Designing a nanobody against a Tessaracoccus aldolase

The target was an aldolase from Tessaracoccus, possibly a single domain of the enzyme. Its sequence: MMVPMPTASAPSGLIVCLDDVTLDDLIGAVEVMVQEGLRTFSLPARHEEVDDIVAIFGARATFGVHGPVSAADVEWLRPWAAFILADVADEDLVHAAADAQVPVWVQAMTPGEVRSALSAGVAGAMLYPADVVGHVMAERLRTLGLAEHVIPRGGIGAFSATEWLKAGAPAACVDSTLLGDALRGGDLGMLRDRCGSFVKVNNDAADRAAKA

The binder was a 125-residue nanobody. Its starting sequence: QVQLVESGGGVVQTGDSLMLSCTVSGHSFPIKRSGWFRQTPRKQREFVAAIFWKTDITIYGNSVKGRFTVSRDNAKNMVYLRMNSLKPEDTAVYFCAVTVSRSSSRYGLRKMEYWGQGTQVTVSS

Residues are numbered sequentially along each chain, not by an antibody scheme. The site on the target combined hydrophobic helix residues (L23, I27, I56) with acidic ones in helices (D24, D25, E31, D52) and loops (D20, E48, E49). Each trial mutated the best design so far, the incumbent. All structures and binding outcomes here were computed, with no experiment behind them.

1. The modeling suggested that K32N/R33N, versus the starting design, greatly loosened binding. In CDR1, K32 had rested against target D24 while R33 formed a salt bridge with it. The variant could not be placed reliably, plausibly because short, neutral asparagines could not replace that charge pairing.

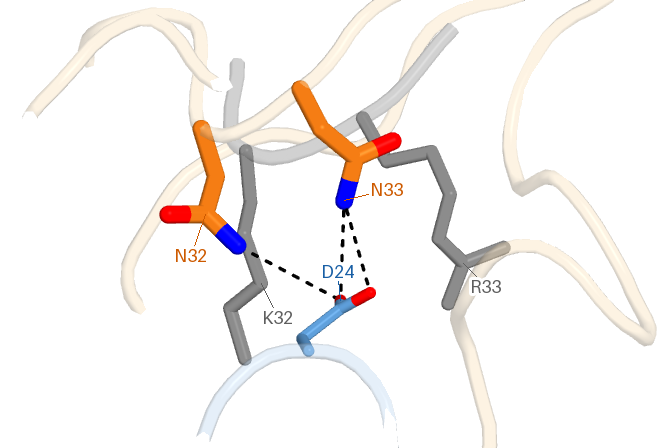
K32N/R33N beside target D24, with old side chains in gray, new ones in orange and target residues in blue. Throughout, dashed lines are the polar contacts of just the one model drawn; some don't hold up in repeat predictions, and the text doesn't count them.

2. Variant F52Y/L109F, assessed against the target, showed a large loss in predicted affinity. F52 in CDR2 had lain against target L23, D24 and I27, and L109 in CDR3 against target L23 and D52. No dependable complex emerged, so the surface around target L23 may have had little room for an added hydroxyl or ring.

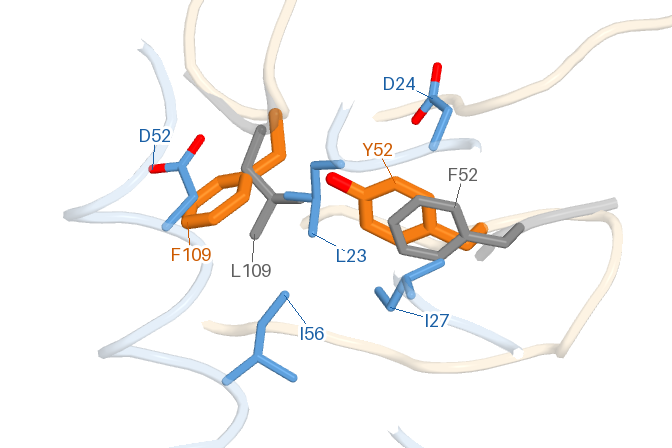
F52Y/L109F with target L23, D24, I27, D52 and I56.

3. Engineered into the incumbent, I59D/R106E sharply weakened predicted binding. I59 in CDR2 had covered target I27 and I56, while R106 in CDR3 held target D20 through a salt bridge and a backbone hydrogen bond. The variant's position was uncertain. Both mutations looked costly, one bringing charge to a hydrophobic patch and the other setting acid against acid.

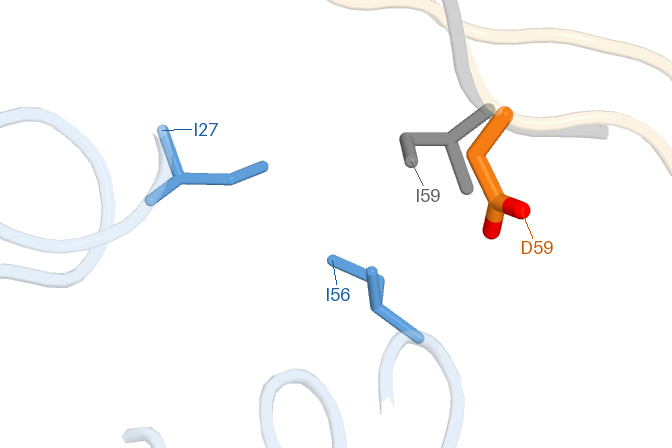
I59D with target I27 and I56.

4. Following R33Y/K54Y, the binder was expected to bind far less tightly. R33 had paired with target D24, whereas K54 in CDR2 only grazed target G185 and G186. Losing the salt bridge seemed the likelier cause, though there was no trustworthy structure to confirm it.

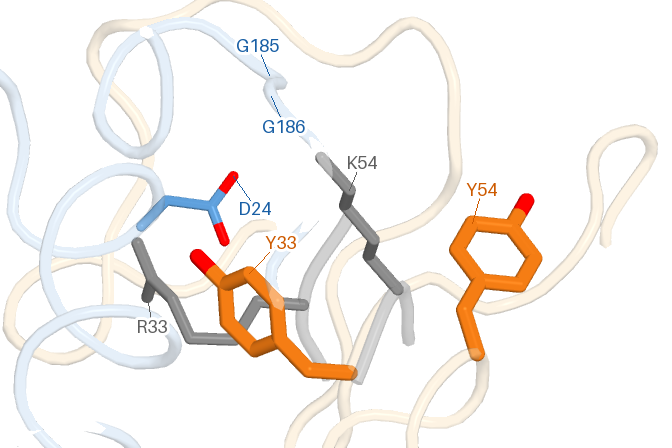
R33Y/K54Y with target D24, G185 and G186.

5. For R106P/Y107F, the computed verdict was a large loss. In CDR3, R106 had engaged target D20, and Y107 had brushed target D24 and E49. The variant's binding geometry was unresolved. Proline cannot form a salt bridge and restricts the backbone, either of which could have unsettled this loop.

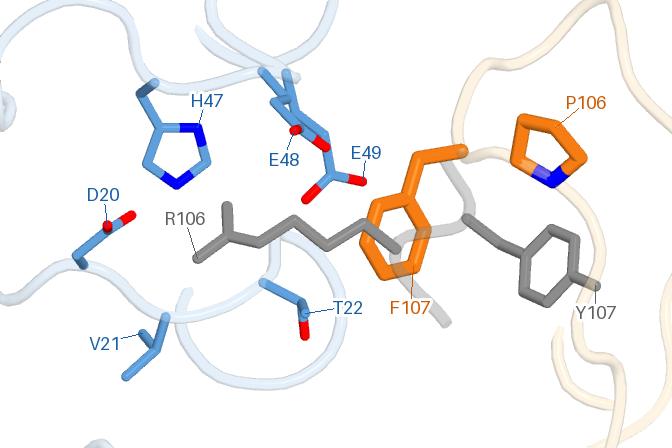
R106P/Y107F with target D20, V21, T22, H47, E48 and E49.

6. Predicted binding after I57L/L109M was greatly reduced. I57 in CDR2 had leaned on target I27 and E31, and L109 on target L23 and D52. Both mutations kept hydrophobic character, yet no credible complex formed. Side-chain shape may have mattered, but the contacts did not say at which position.

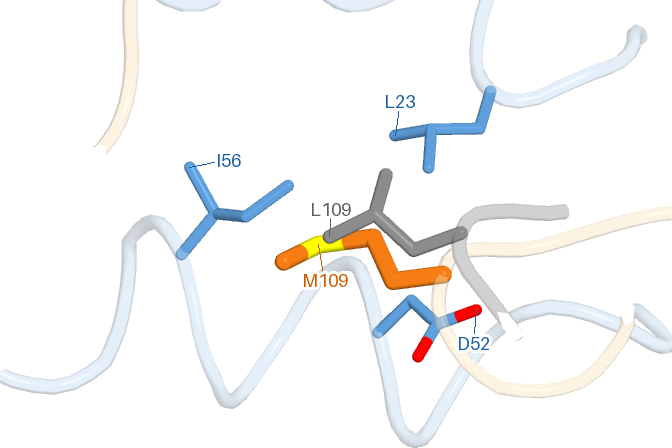
L109M with target L23, D52 and I56.

7. The modeled complex suggested that K54Q/T55S left binding about unchanged. In CDR2, Q54 traded glancing contact with target G185 and G186 for packing against target L188, while S55 stayed peripheral. Binder K32 and R106 gained salt bridges to target D25 and E48, respectively, but binder I59 lost target I27. These shifts may have canceled out, and the starting design remained the incumbent.

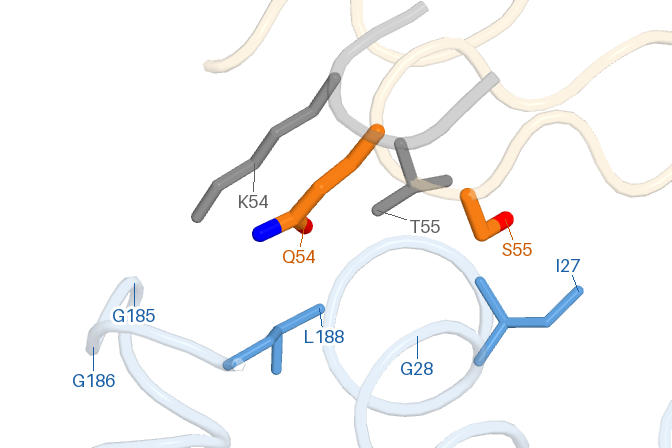
K54Q/T55S with target I27, G28, G185, G186 and L188.

8. Variant K32L/S104K showed a gain in predicted affinity and became the incumbent. L32 sat against target D24 as the lysine had, CDR3 position 104 made no lasting contact before or after, and binder I59 slipped off target I27. The contacts did not explain the gain.

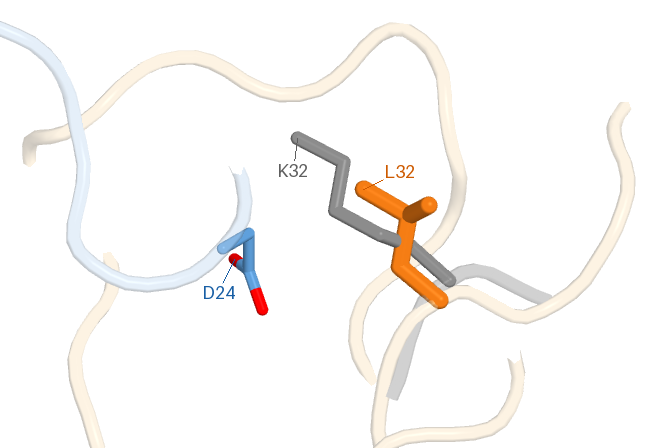
K32L with target D24.

9. Built into the incumbent, K54R/T55S tightened predicted binding and was carried forward. K54 had lacked a stable partner in this background, but R54 formed a salt bridge with target D25. S55 only skimmed target I27 and G28. Arginine's long reach to the acid was the likelier explanation, although it was not tested alone.

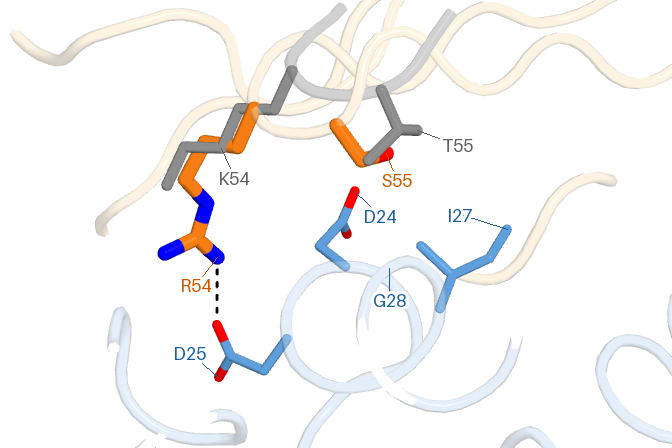
K54R/T55S with target D24, D25, I27 and G28.

10. Following I57V/T99I, the binder was expected to bind more tightly, and both mutations were kept. The smaller V57 retained contact with target I27 and E31, and I99 in CDR3 came just within reach of target D24. Binder R106 lost its hydrogen bond to the backbone of target D20. Nothing here clearly accounted for the improvement.

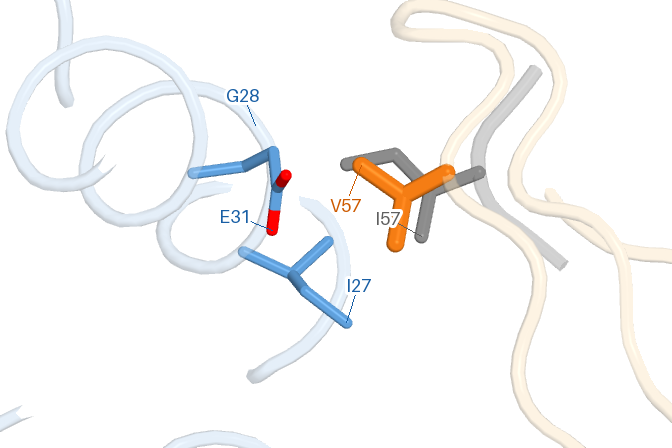
I57V with target I27, G28 and E31.

11. For R33K/F52W, the computed verdict was a heavy loss. R33 had both packed and paired with target D24, which F52 also touched along with target L23 and I27. The variant found no convincing placement. Lysine keeps the charge and tryptophan the aromatic character, so exact geometry probably mattered at one position or both.

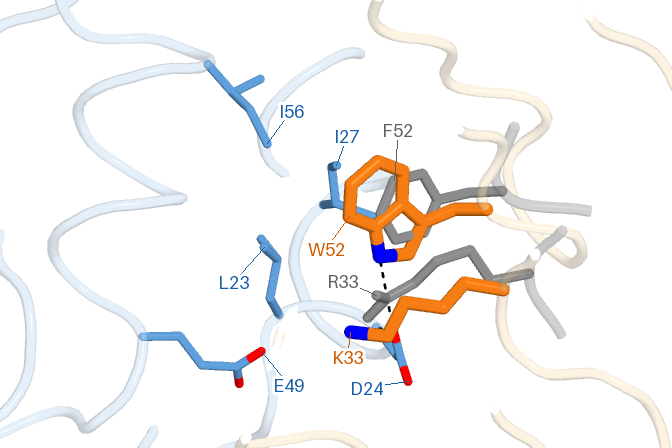
R33K/F52W with target L23, D24, I27, E49 and I56.

12. Predicted binding after R33D/Y107N fell steeply. Y107 had made only marginal contact with target L23 and E49, whereas R33 had been bridged to target D24. The new contacts could not be established, but repulsion between binder D33 and target D24 was a reasonable inference.

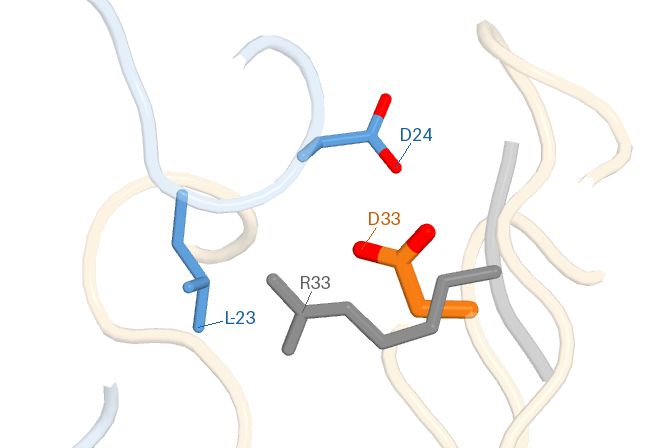
R33D with target L23 and D24.

13. The modeling suggested that F52Y/R54F, versus the incumbent, loosened binding severely, leaving no reliable arrangement. Phenylalanine could not replace the R54 salt bridge to target D25, and tyrosine added a hydroxyl to the ring that had covered target L23 and I27. F52Y had also featured in trial 2, which cast suspicion on it without isolating it.

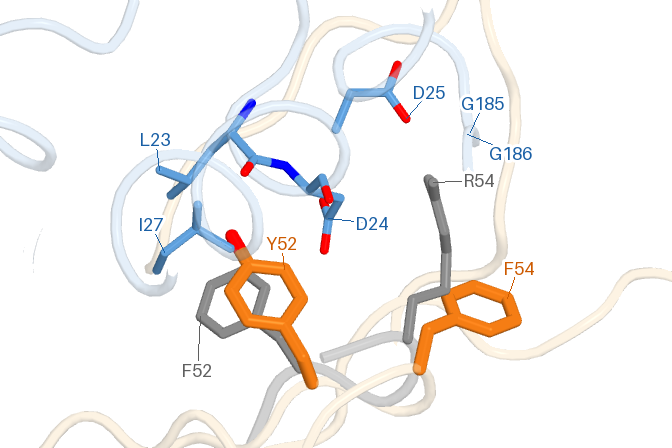
F52Y/R54F laid onto the earlier design's pose, with target L23, D24, D25 and I27.

14. Variant R54M/V57S showed a loss in predicted affinity. M54 lay against target D24 and D25 without a salt bridge, and S57 kept target I27 but lost target E31. Binder R106 regained its hydrogen bond to the backbone of target D20, apparently too little to offset the lost charge pairing and packing.

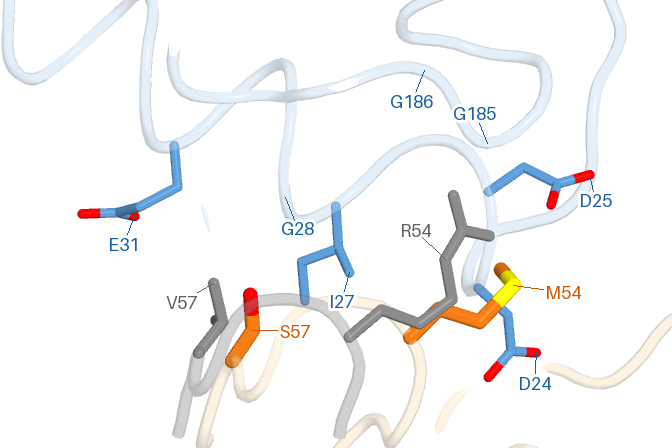
R54M/V57S with target D24, D25, I27 and E31.

15. Introduced into the incumbent, R54E/L109K greatly weakened predicted binding. R54 had paired with target D25, and L109 had met target D52 through packing and a backbone hydrogen bond. The resulting complex was poorly defined. Target D25 may have repelled the glutamate, and lysine offered no evident rescue despite the nearby acid.

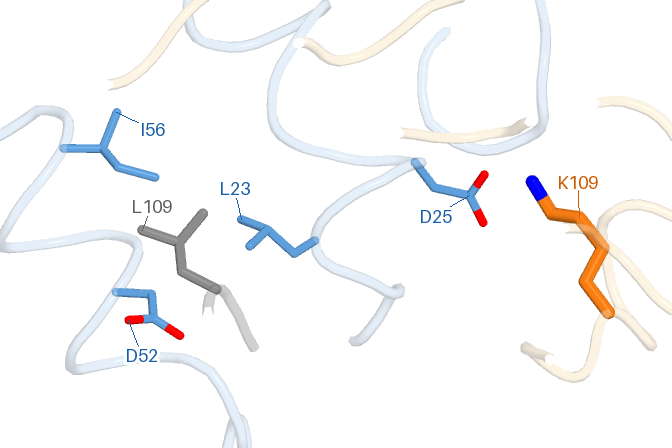
L109K laid onto the earlier design's pose, with target L23, D25, D52 and I56.

16. Following L32P/I59F, the binder was expected to bind much less tightly. P32 kept only a faint touch on target D24, while F59 settled against target A55 and I56, giving up the target I27 contact that I59 had by then recovered. Proline may have distorted CDR1, or the ring may have fitted the hydrophobic patch poorly.

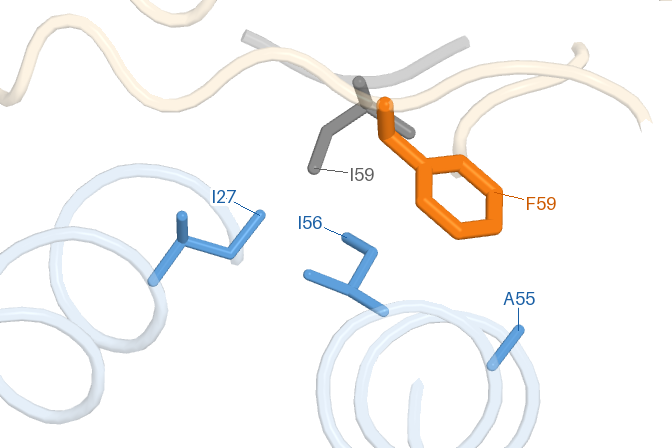
I59F with target I27, A55 and I56.

17. Predicted binding after L32I/V57I was essentially unchanged, and the incumbent stayed. I32 still met target D24, and I57 still met target I27 and E31. Both positions seemed to tolerate these aliphatic exchanges, a further reason not to credit valine alone for trial 10.

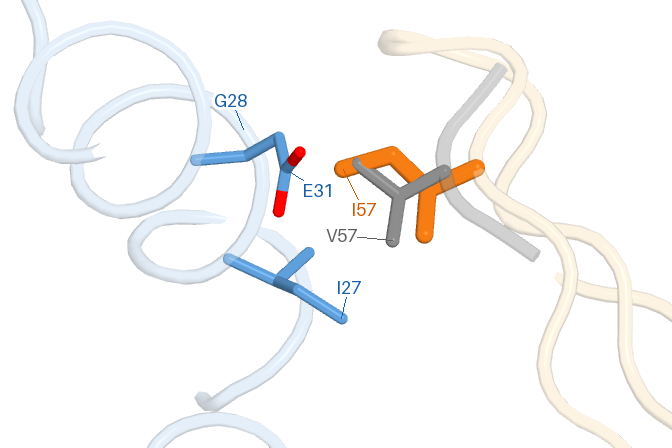
V57I with target I27, G28 and E31.

The best design came from trial 10 and carried K32L/K54R/T55S/I57V/T99I/S104K. It was predicted to bind far better than the start, with a confidently modeled interface. Its sequence: QVQLVESGGGVVQTGDSLMLSCTVSGHSFPILRSGWFRQTPRKQREFVAAIFWRSDVTIYGNSVKGRFTVSRDNAKNMVYLRMNSLKPEDTAVYFCAVIVSRSKSRYGLRKMEYWGQGTQVTVSS

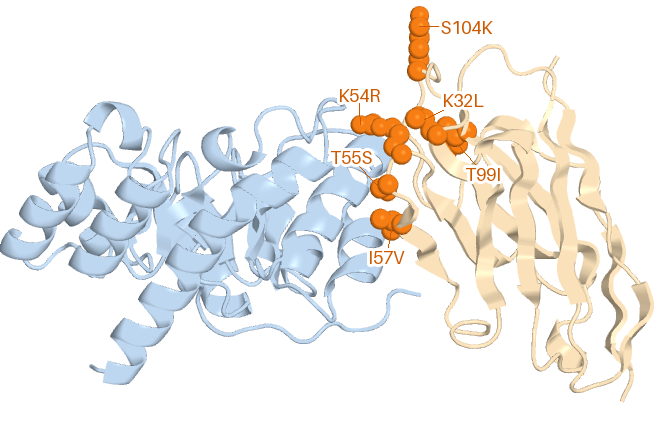
The whole final complex, with the target in pale blue, the binder in pale orange and side chains that differ from the start as orange spheres.

Overall, the predictions favored hydrophobic packing flanked by arginines. Binder R33 paired with target D24, binder R54 with target D25, and binder R106 with target D20 and E49. R106 also contacted target T22 and hydrogen-bonded to the backbone of target V21. Over target L23, I27 and I56, the favored binder side chains were phenylalanine at 52, valine or isoleucine at 57, and isoleucine at 59. Leucine or isoleucine at binder position 32 suited target D24, and leucine at 109 suited target D52.

The predictions argued against bringing acidic side chains to this acidic site, replacing those arginines, enlarging binder positions 52 and 59, exchanging L109, or putting proline at 32 or 106. Because mutations always came in pairs, these preferences remained inferences from the combinations tried.